A minibinder for an MmcQ/YjbR family DNA-binding protein

The site on this target, a DNA-binding protein of the MmcQ/YjbR family, posed a problem of mixed chemistry. Aromatic and aliphatic side chains lay among charged ones on its strands and loops, so a binder had to cover greasy surface while accommodating groups that prefer water. All structures and binding outcomes described here were computed, and none was measured.

Target sequence: MTPDEVSAYALSKPGAWADQPWEGDDVAKVGDKIFAFLGGGGPDGARVGVKLGSRAEADEWIAEFPDDAAVSPYIGRHGWNTLAIGGAVPDEALREAIDTSYDLVVGKLPRSQRPDSSSSRSS

Starting binder, a helical protein of 92 residues: SLREDIELLLAGLSKEEKEEIKRVLEKVREEAEKEGKPLEEISMEEFSRVAVKNAPPPVREVVKGLIYYLKAVSDVSPYEFYKTLLSVLDSQ

Computed backbone of the complex, before any changes:
């Protein structure tokens, strides 16, 4: 996947919208919460920031991809990792990471802010 | 806890840098007053926009971390975040 394809995948999630809370830092949000950090091909290449569960659960990703998964700055203690795009993390795993982050963030939203979807029948 | 998370984000800052963050918080309060809005009703986007706009170079990274924490991690209102952040800064 390219960085543009990663961004498009994140923004395809129900109710996802793009924001730039800081110059040069694009994010994907659902409701008023970030579920993916999309910004920034730096010297180390393009990366995506995602919530992967507890810090311990997120550390399993680093154990599997030690050169291409790292603890996110500022918020890493809360289960956020930064994953390299176009590295050792397979495209399917990048999609799963984005899906996991989205689901975890949506699960903590007030019900009134949760996106409606065809798989959701409860009020 | 929110307080512990904020203490970690502020760790290593000088007294002068903490005072700069207090000035950023004062700008947030002033902007709410200019709009005739109680500070208790400040939205996450309004808080973030004013904080980002008013963060001077010495504290830009710390303010970035605080804003990302608020938008990605915290489950409290921007007003509760404002109060707790100010409380931590005043205790140091």
């Amino acid at each position: 996947m390219t960085p543009d394809e990663v961004s498009a995948y994140a923004l395809s999630k129900p109710g996802a919208w793009a924001d730039q809370p800081w110059e040069g830092d694009d994010v994907a949000k659902v409701g008023d919460k970030i579920f993916a950090f999309l910004g920034g091909g730096g010297p180390d290449g393009a990366r995506v920031g995602v919530k992967l569960g507890s810090r311990a659960e997120a550390d399993e990703w680093i154990a599997e991809f030690p050169d291409d998964a790292a603890v996110s700055p500022y918020i890493g203690r809360h289960g956020w990792n930064t994953l390299a795009i176009g590295g050792a993390v397979p495209d399917e795993a990048l999609r799963e990471a984005i899906d996991t982050s989205y689901d975890l963030v949506v699960g903590k939203l007030p019900r009134s802010q949760r996106p409606d979807s065809s798989s959701s029948r409860s009020s | 806890s929110l307080r512990e998370d904020i203490e970690l984000l502020l760790a290593g800052l000088s007294k002068e840098e903490k005072e700069e963050i207090k000035r950023v918080l004062e700008k947030v309060r002033e902007e709410a007053e200019k709009e005739g809005k109680p500070l208790e009703e400040i939205s996450m986007e309004e808080f973030s926009r004013v904080a980002v706009k008013n963060a001077p170079p010495p504290v830009r990274e710390v303010v970035k971390g605080l804003i990302y924490y608020l938008k990605a991690v915290s489950d409290v209102s921007p007003y509760e975040f404002y109060k707790t952040l100010l409380s931590v800064l005043d205790s140091q």

The first round changed binder serine 74 to proline. The serine sat in the loop after helix 4, its backbone hydrogen-bonded to target Lys33. Predicted binding went down, and the starting design remained the running best. Proline kept the bond, but binder Ala72 lost contact with target Phe37, perhaps because the stiffer loop shifted the helix end.

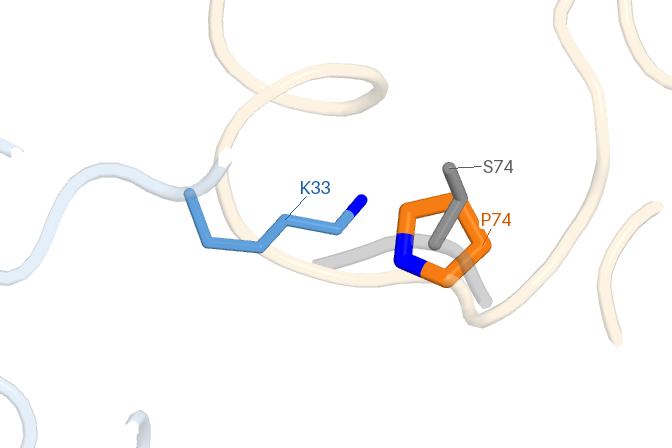
Serine 74 to proline beside target Lys33, with the old side chain gray, the new one orange and the target blue. Dashes in these pictures mark polar contacts in a single prediction; the discussion ignores those that don't recur across predictions.

Next came lysine 71 to leucine in helix 4. The lysine lay against target Pro21 and Ile34, shared a backbone hydrogen bond with Ile34, and held its charge near target Lys29. With this substitution, affinity was predicted to rise sharply, and the design became the running best. Leucine preserved the packing and the bond, while binder Tyr69 gained contact with target His78. Relief of repulsion between the two lysines was the likely cause.

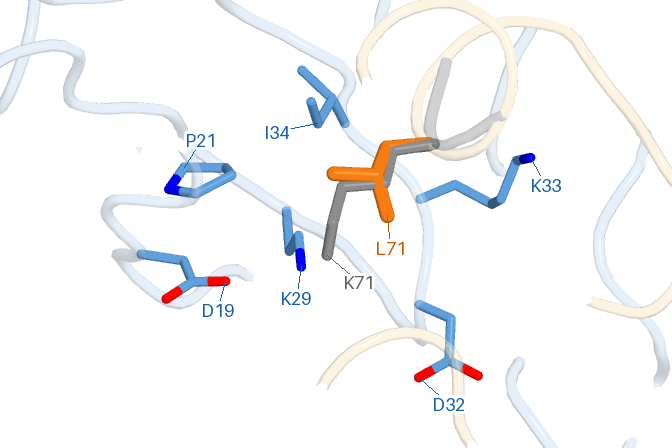
Lysine 71 to leucine among target Pro21, Lys29 and Ile34.

Round three paired serine 48 to threonine in helix 3 with alanine 55 to threonine in the following loop. The serine had no lasting target contact, and the alanine grazed target Trp22. The prediction suggested better binding, and both were carried forward. Binder Thr55 rested on Trp22, Thr48 brushed target Pro21, and Leu71 now reached target Lys29. Fuller cover of the tryptophan may have helped, though neither substitution was tested alone.

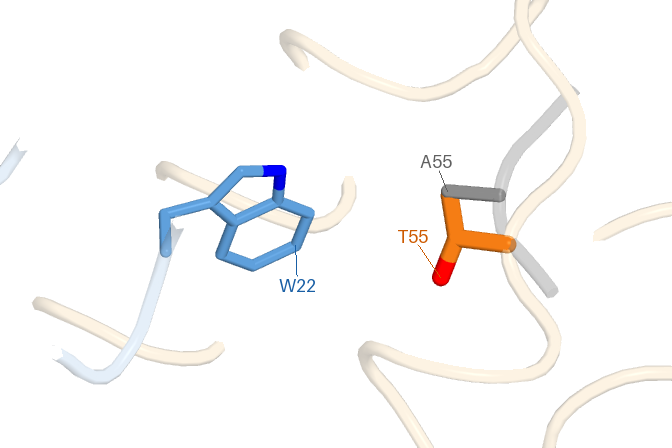
Alanine 55 to threonine beside target Trp22.

Round four combined alanine 72 to tyrosine with aspartate 75 to glutamine. The alanine, in helix 4, sat against target Phe37 and Trp80, while the loop aspartate skimmed target Lys33. The pair made a far looser binder in the model and was dropped. The tyrosine added contacts with target Ile34 and Ile75, and the glutamine grazed target Lys108, but binder Tyr68 and Leu71 each lost a contact. The large ring may have crowded its neighbours.

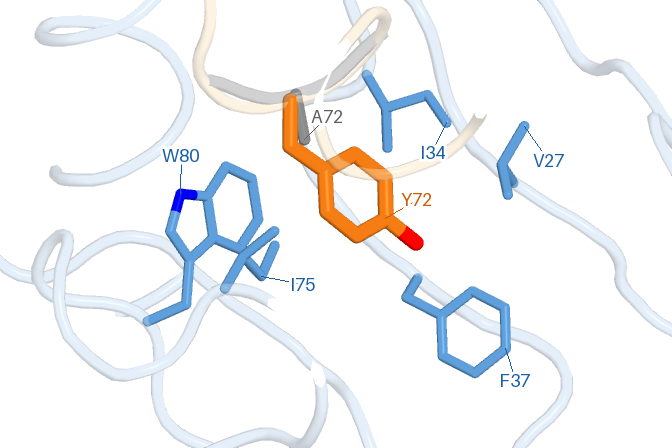
Alanine 72 to tyrosine among target Ile34, Phe37, Ile75 and Trp80.

Arginine 60 to proline then replaced a helix 4 side chain that leaned on target Trp22. Predicted binding stayed about level, so the running best stood. Proline made no lasting contact, and binder Thr55 traded its packing against Trp22 for hydrogen bonds to it, possibly offsetting the loss.

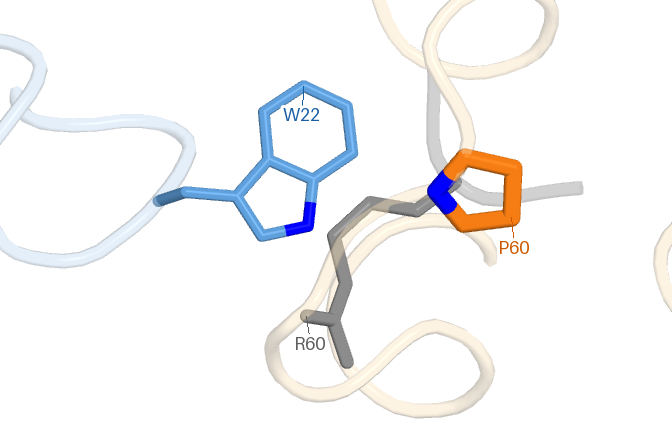
Arginine 60 to proline beside target Trp22.

Round six tried serine 74 to asparagine, at the loop position whose backbone bonded to target Lys33. Affinity was expected to fall, and serine stayed. Asparagine made the same backbone bond, so the contacts did not explain the decline.

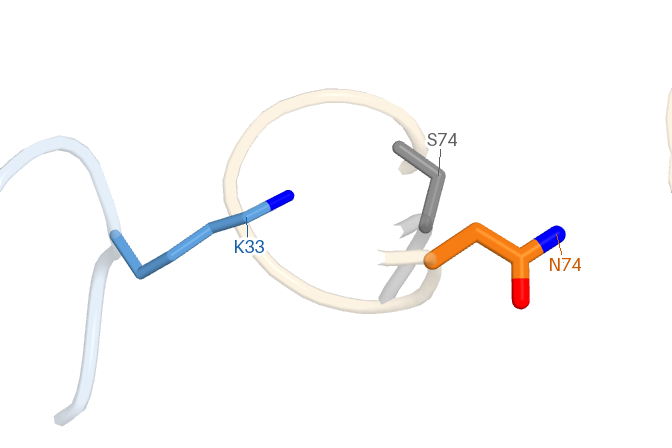
Serine 74 to asparagine beside target Lys33.

Round seven repeated serine 74 to proline on the running best, where the serine still bonded to target Lys33. The computation suggested roughly unchanged binding, and proline was not adopted. Again the bond survived and binder Ala72 left target Phe37, so that loss alone could not account for the first round's result. Proline's cost apparently depended on the surrounding sequence.

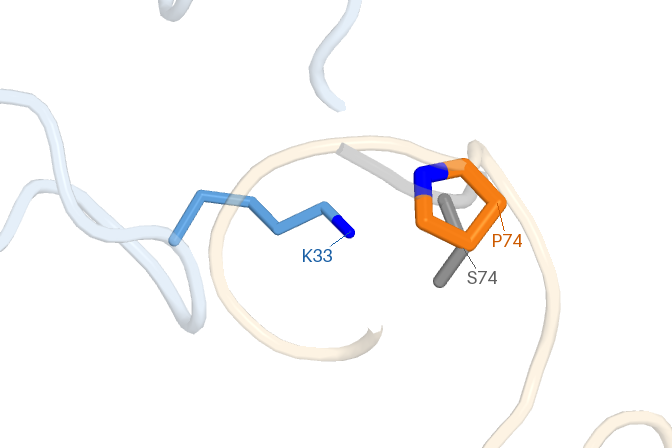
Serine 74 to proline, shown with target Lys33.

Round eight joined leucine 71 to phenylalanine with alanine 72 to tryptophan. The leucine touched target Pro21, Lys29 and Ile34, and the alanine met target Phe37 and Trp80. The modelled binder was far looser and was set aside. Phenylalanine only grazed target Lys33 and lost the backbone bond to Ile34, while tryptophan took over the leucine's former partners. The added bulk seemed to have pushed the helix out of place.

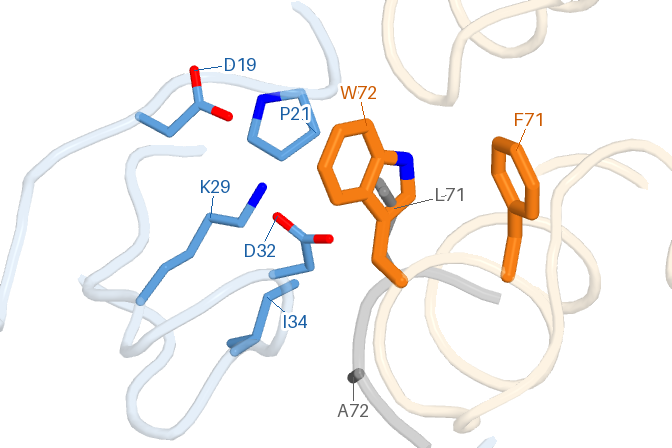
Leucine 71 to phenylalanine and alanine 72 to tryptophan near target Pro21, Lys29 and Ile34, with the old binder laid onto the new pose.

In helix 1, round nine changed aspartate 5 to serine and leucine 9 to histidine. The aspartate formed a salt bridge with target Arg77, and the leucine lay on target Tyr74. Predicted binding hardly moved, and neither was kept. Serine gave up the bridge, but histidine hydrogen-bonded to Arg77 and the Tyr74 backbone, plausibly compensating.

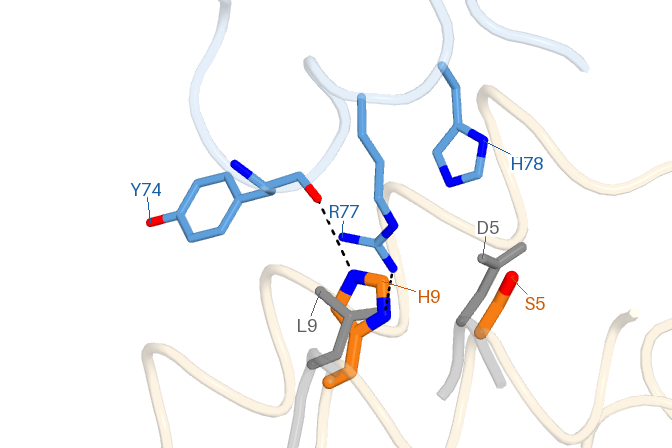
Aspartate 5 to serine and leucine 9 to histidine near target Tyr74, Arg77 and His78.

Valine 73 to tyrosine followed, at a helix 4 position nestled against target Ile75 and His78. With tyrosine there, computed affinity fell steeply, and valine stayed. The ring kept His78 but lost Ile75, and binder Leu8 came away from target Arg77. It was probably too large for the space.

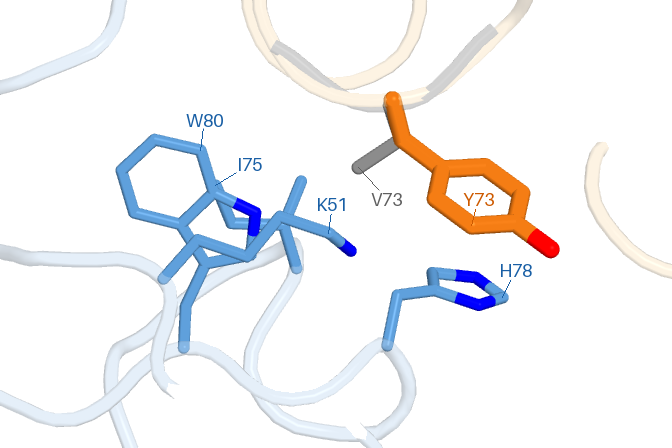
Valine 73 to tyrosine among target Ile75, His78 and Trp80.

Round eleven took aspartate 5 to valine and methionine 44 to leucine. The aspartate paired with target Arg77, and the methionine, in helix 3, touched target Asp32. The prediction pointed to poorer binding, and both were discarded. Leucine touched Asp32 and target Lys33, but the salt bridge vanished, as did binder Leu8's contact with Arg77. Leaving that arginine without a replacement polar partner may have been the cost, though the two effects were not separated.

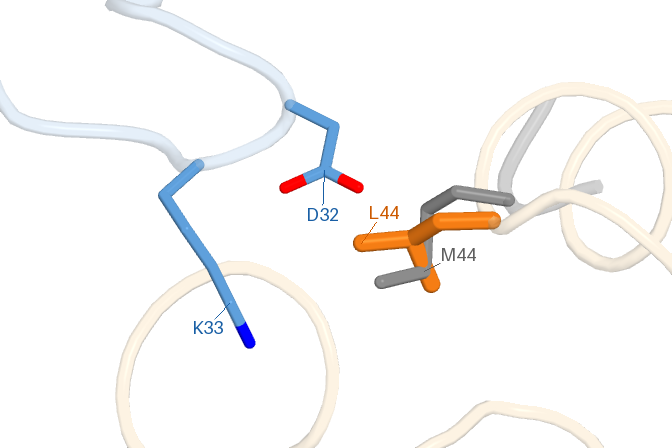
Methionine 44 to leucine beside target Asp32 and Lys33.

Round twelve changed leucine 71 to glutamine, where the leucine met target Pro21, Lys29 and Ile34. The binder was predicted to be neither appreciably tighter nor looser, and leucine remained. Glutamine held the Pro21 and Ile34 contacts and hydrogen-bonded to Lys29. That a neutral polar residue served about as well implied that the earlier gain came mainly from removing positive charge.

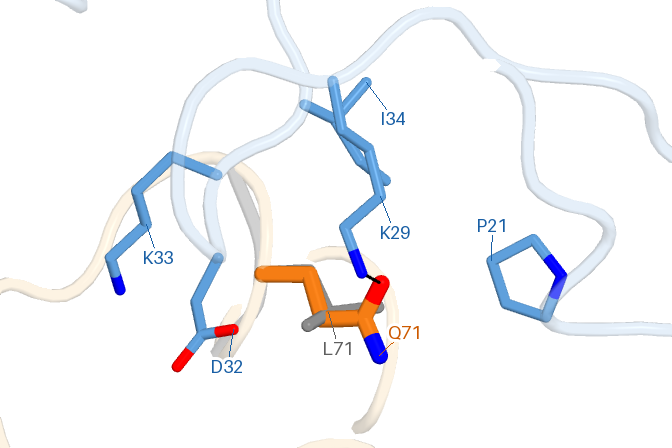
Leucine 71 to glutamine among target Pro21, Lys29 and Ile34.

Aspartate 5 to glutamine was then tried with tyrosine 68 to proline. The aspartate bridged to target Arg77, while the tyrosine, in helix 4, covered target Pro21, Ile34 and Phe37 and hydrogen-bonded to target Asp25. Predicted binding dropped sharply, and the pair was rejected. Both new residues made only glancing contacts, and binder Val63 and Lys64 lost packing too. Besides removing the aromatic ring, proline may have distorted the helix, and the missing salt bridge may have added to the loss.

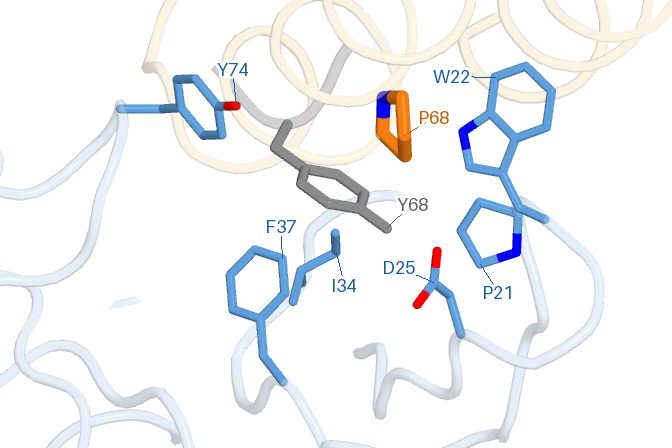
Tyrosine 68 to proline among target Pro21, Asp25, Ile34 and Phe37.

Round fourteen tested alanine 72 to tryptophan alone, replacing the methyl group that faced target Phe37 and Trp80. Affinity was expected to fall a long way, so alanine stayed. Tryptophan reached target Ile34, Lys51, Ile75, His78 and Trp80 but lost Phe37. As with the other large rings tried here, the likely trouble was a lack of room, which extra contacts could not repay.

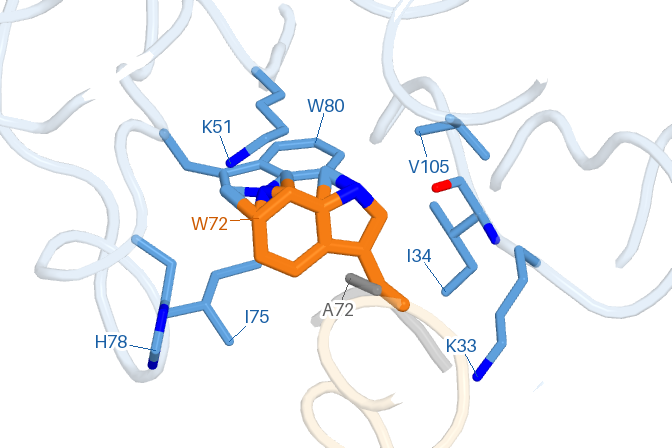
Alanine 72 to tryptophan among target Ile34, Lys51, Ile75, His78 and Trp80.

Glutamate 61 to asparagine altered a helix 4 residue that hydrogen-bonded to target Tyr74. The model suggested essentially unchanged binding, and the running best stood. The shorter asparagine only brushed Tyr74, so the bond probably contributed little.

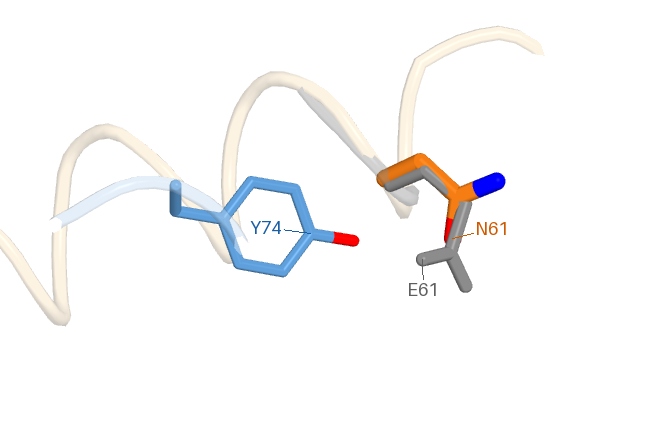
Glutamate 61 to asparagine beside target Tyr74.

Round sixteen combined tyrosine 68 to methionine with leucine 70 to tryptophan, both in helix 4. The tyrosine engaged target Pro21, Asp25, Ile34 and Phe37, and the leucine's backbone bonded to target Lys33. The predicted result was a far looser binder, which was not kept. Tryptophan preserved the backbone bond, whereas methionine retained only Phe37. Loss of the tyrosine's ring and hydroxyl was a plausible cause, though tryptophan could have shared the blame.

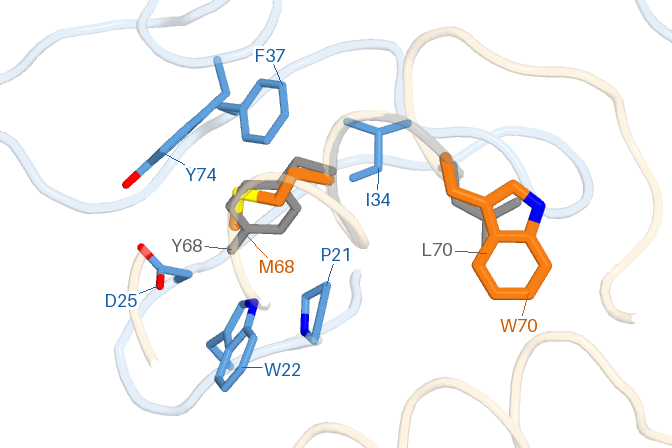
Tyrosine 68 to methionine and leucine 70 to tryptophan, with target Pro21, Asp25, Ile34 and Phe37.

Round seventeen changed glutamate 61 to leucine and valine 73 to isoleucine. The glutamate bonded to target Tyr74, and the valine touched target Ile75 and His78. Computed binding went down, and neither was retained. Leucine only skimmed Tyr74, while isoleucine added contact with target Trp80. Since losing the glutamate's bond had been tolerated, crowding at position 73 was a reasonable but unproven explanation.

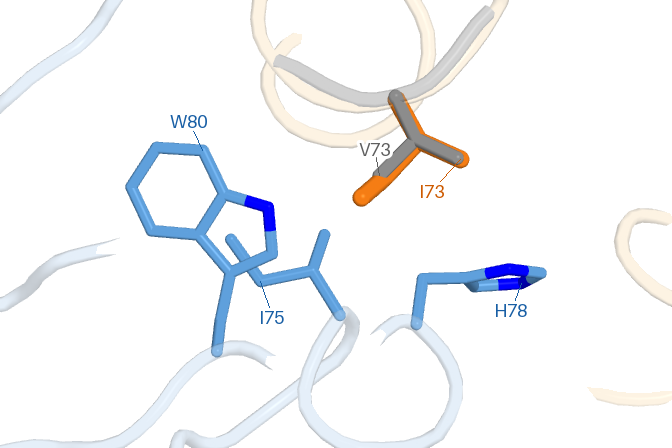
Valine 73 to isoleucine among target Ile75, His78 and Trp80.

Round eighteen paired leucine 9 to arginine with lysine 64 to isoleucine. Both original residues touched target Tyr74, and the lysine, in helix 4, also lay on target Trp22 and formed a salt bridge with target Asp25. Affinity was predicted to hold about steady, and the running best stood. Isoleucine kept both aromatic contacts without the bridge, and arginine bonded to the Tyr74 backbone. Perhaps the bridge mattered little, or the new bond made up for it.

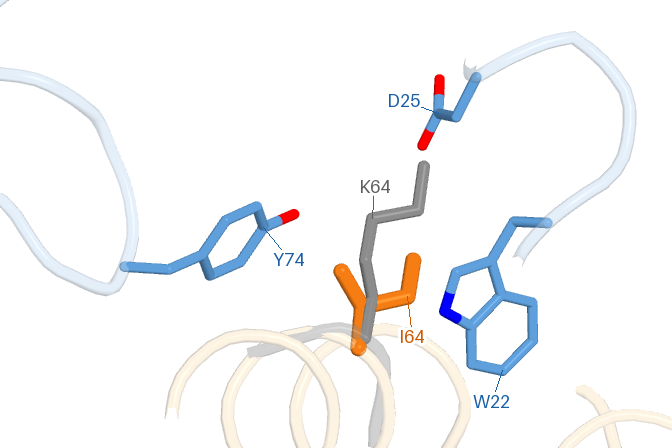
Lysine 64 to isoleucine among target Trp22, Asp25 and Tyr74.

The best design overall came from round three and carried lysine 71 to leucine, serine 48 to threonine and alanine 55 to threonine. It was predicted to bind far better than the start, with a confidently modelled interface.

Final sequence: SLREDIELLLAGLSKEEKEEIKRVLEKVREEAEKEGKPLEEISMEEFTRVAVKNTPPPVREVVKGLIYYLLAVSDVSPYEFYKTLLSVLDSQ

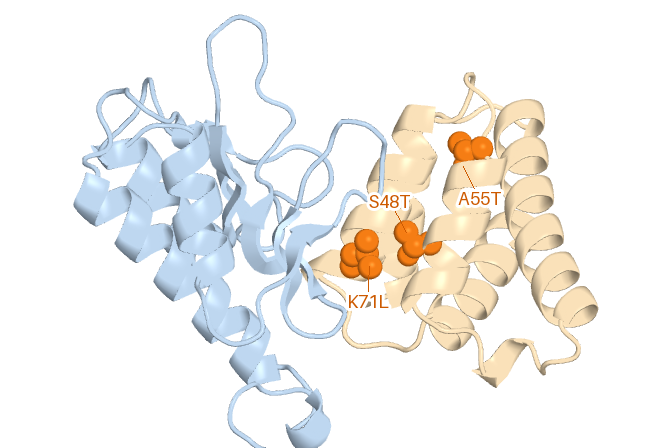
The whole final complex, with the target pale blue, the binder pale orange and the side chains that differ from the start as orange spheres.

The predictions favored an interface carried by binder helix 4. Position 71 did best with an uncharged side chain, leucine or glutamine, that lay on target Pro21 and Ile34 without repelling Lys29. Binder Ala72 suited the tight space at target Phe37 and Trp80, and compact Val73 suited target Ile75 and His78. Binder Tyr68 appeared worth keeping for its broad packing and its bond to target Asp25, although it was never changed alone. Around this core, the predictions favored the threonine pair at 48 and 55, serine at 74, and probably a polar partner for target Arg77, while binder positions 9, 60, 61 and 64 tolerated some change. The predictions argued against positive charge at 71, large rings at 72 or 73, and assuming that more contacts meant higher predicted affinity.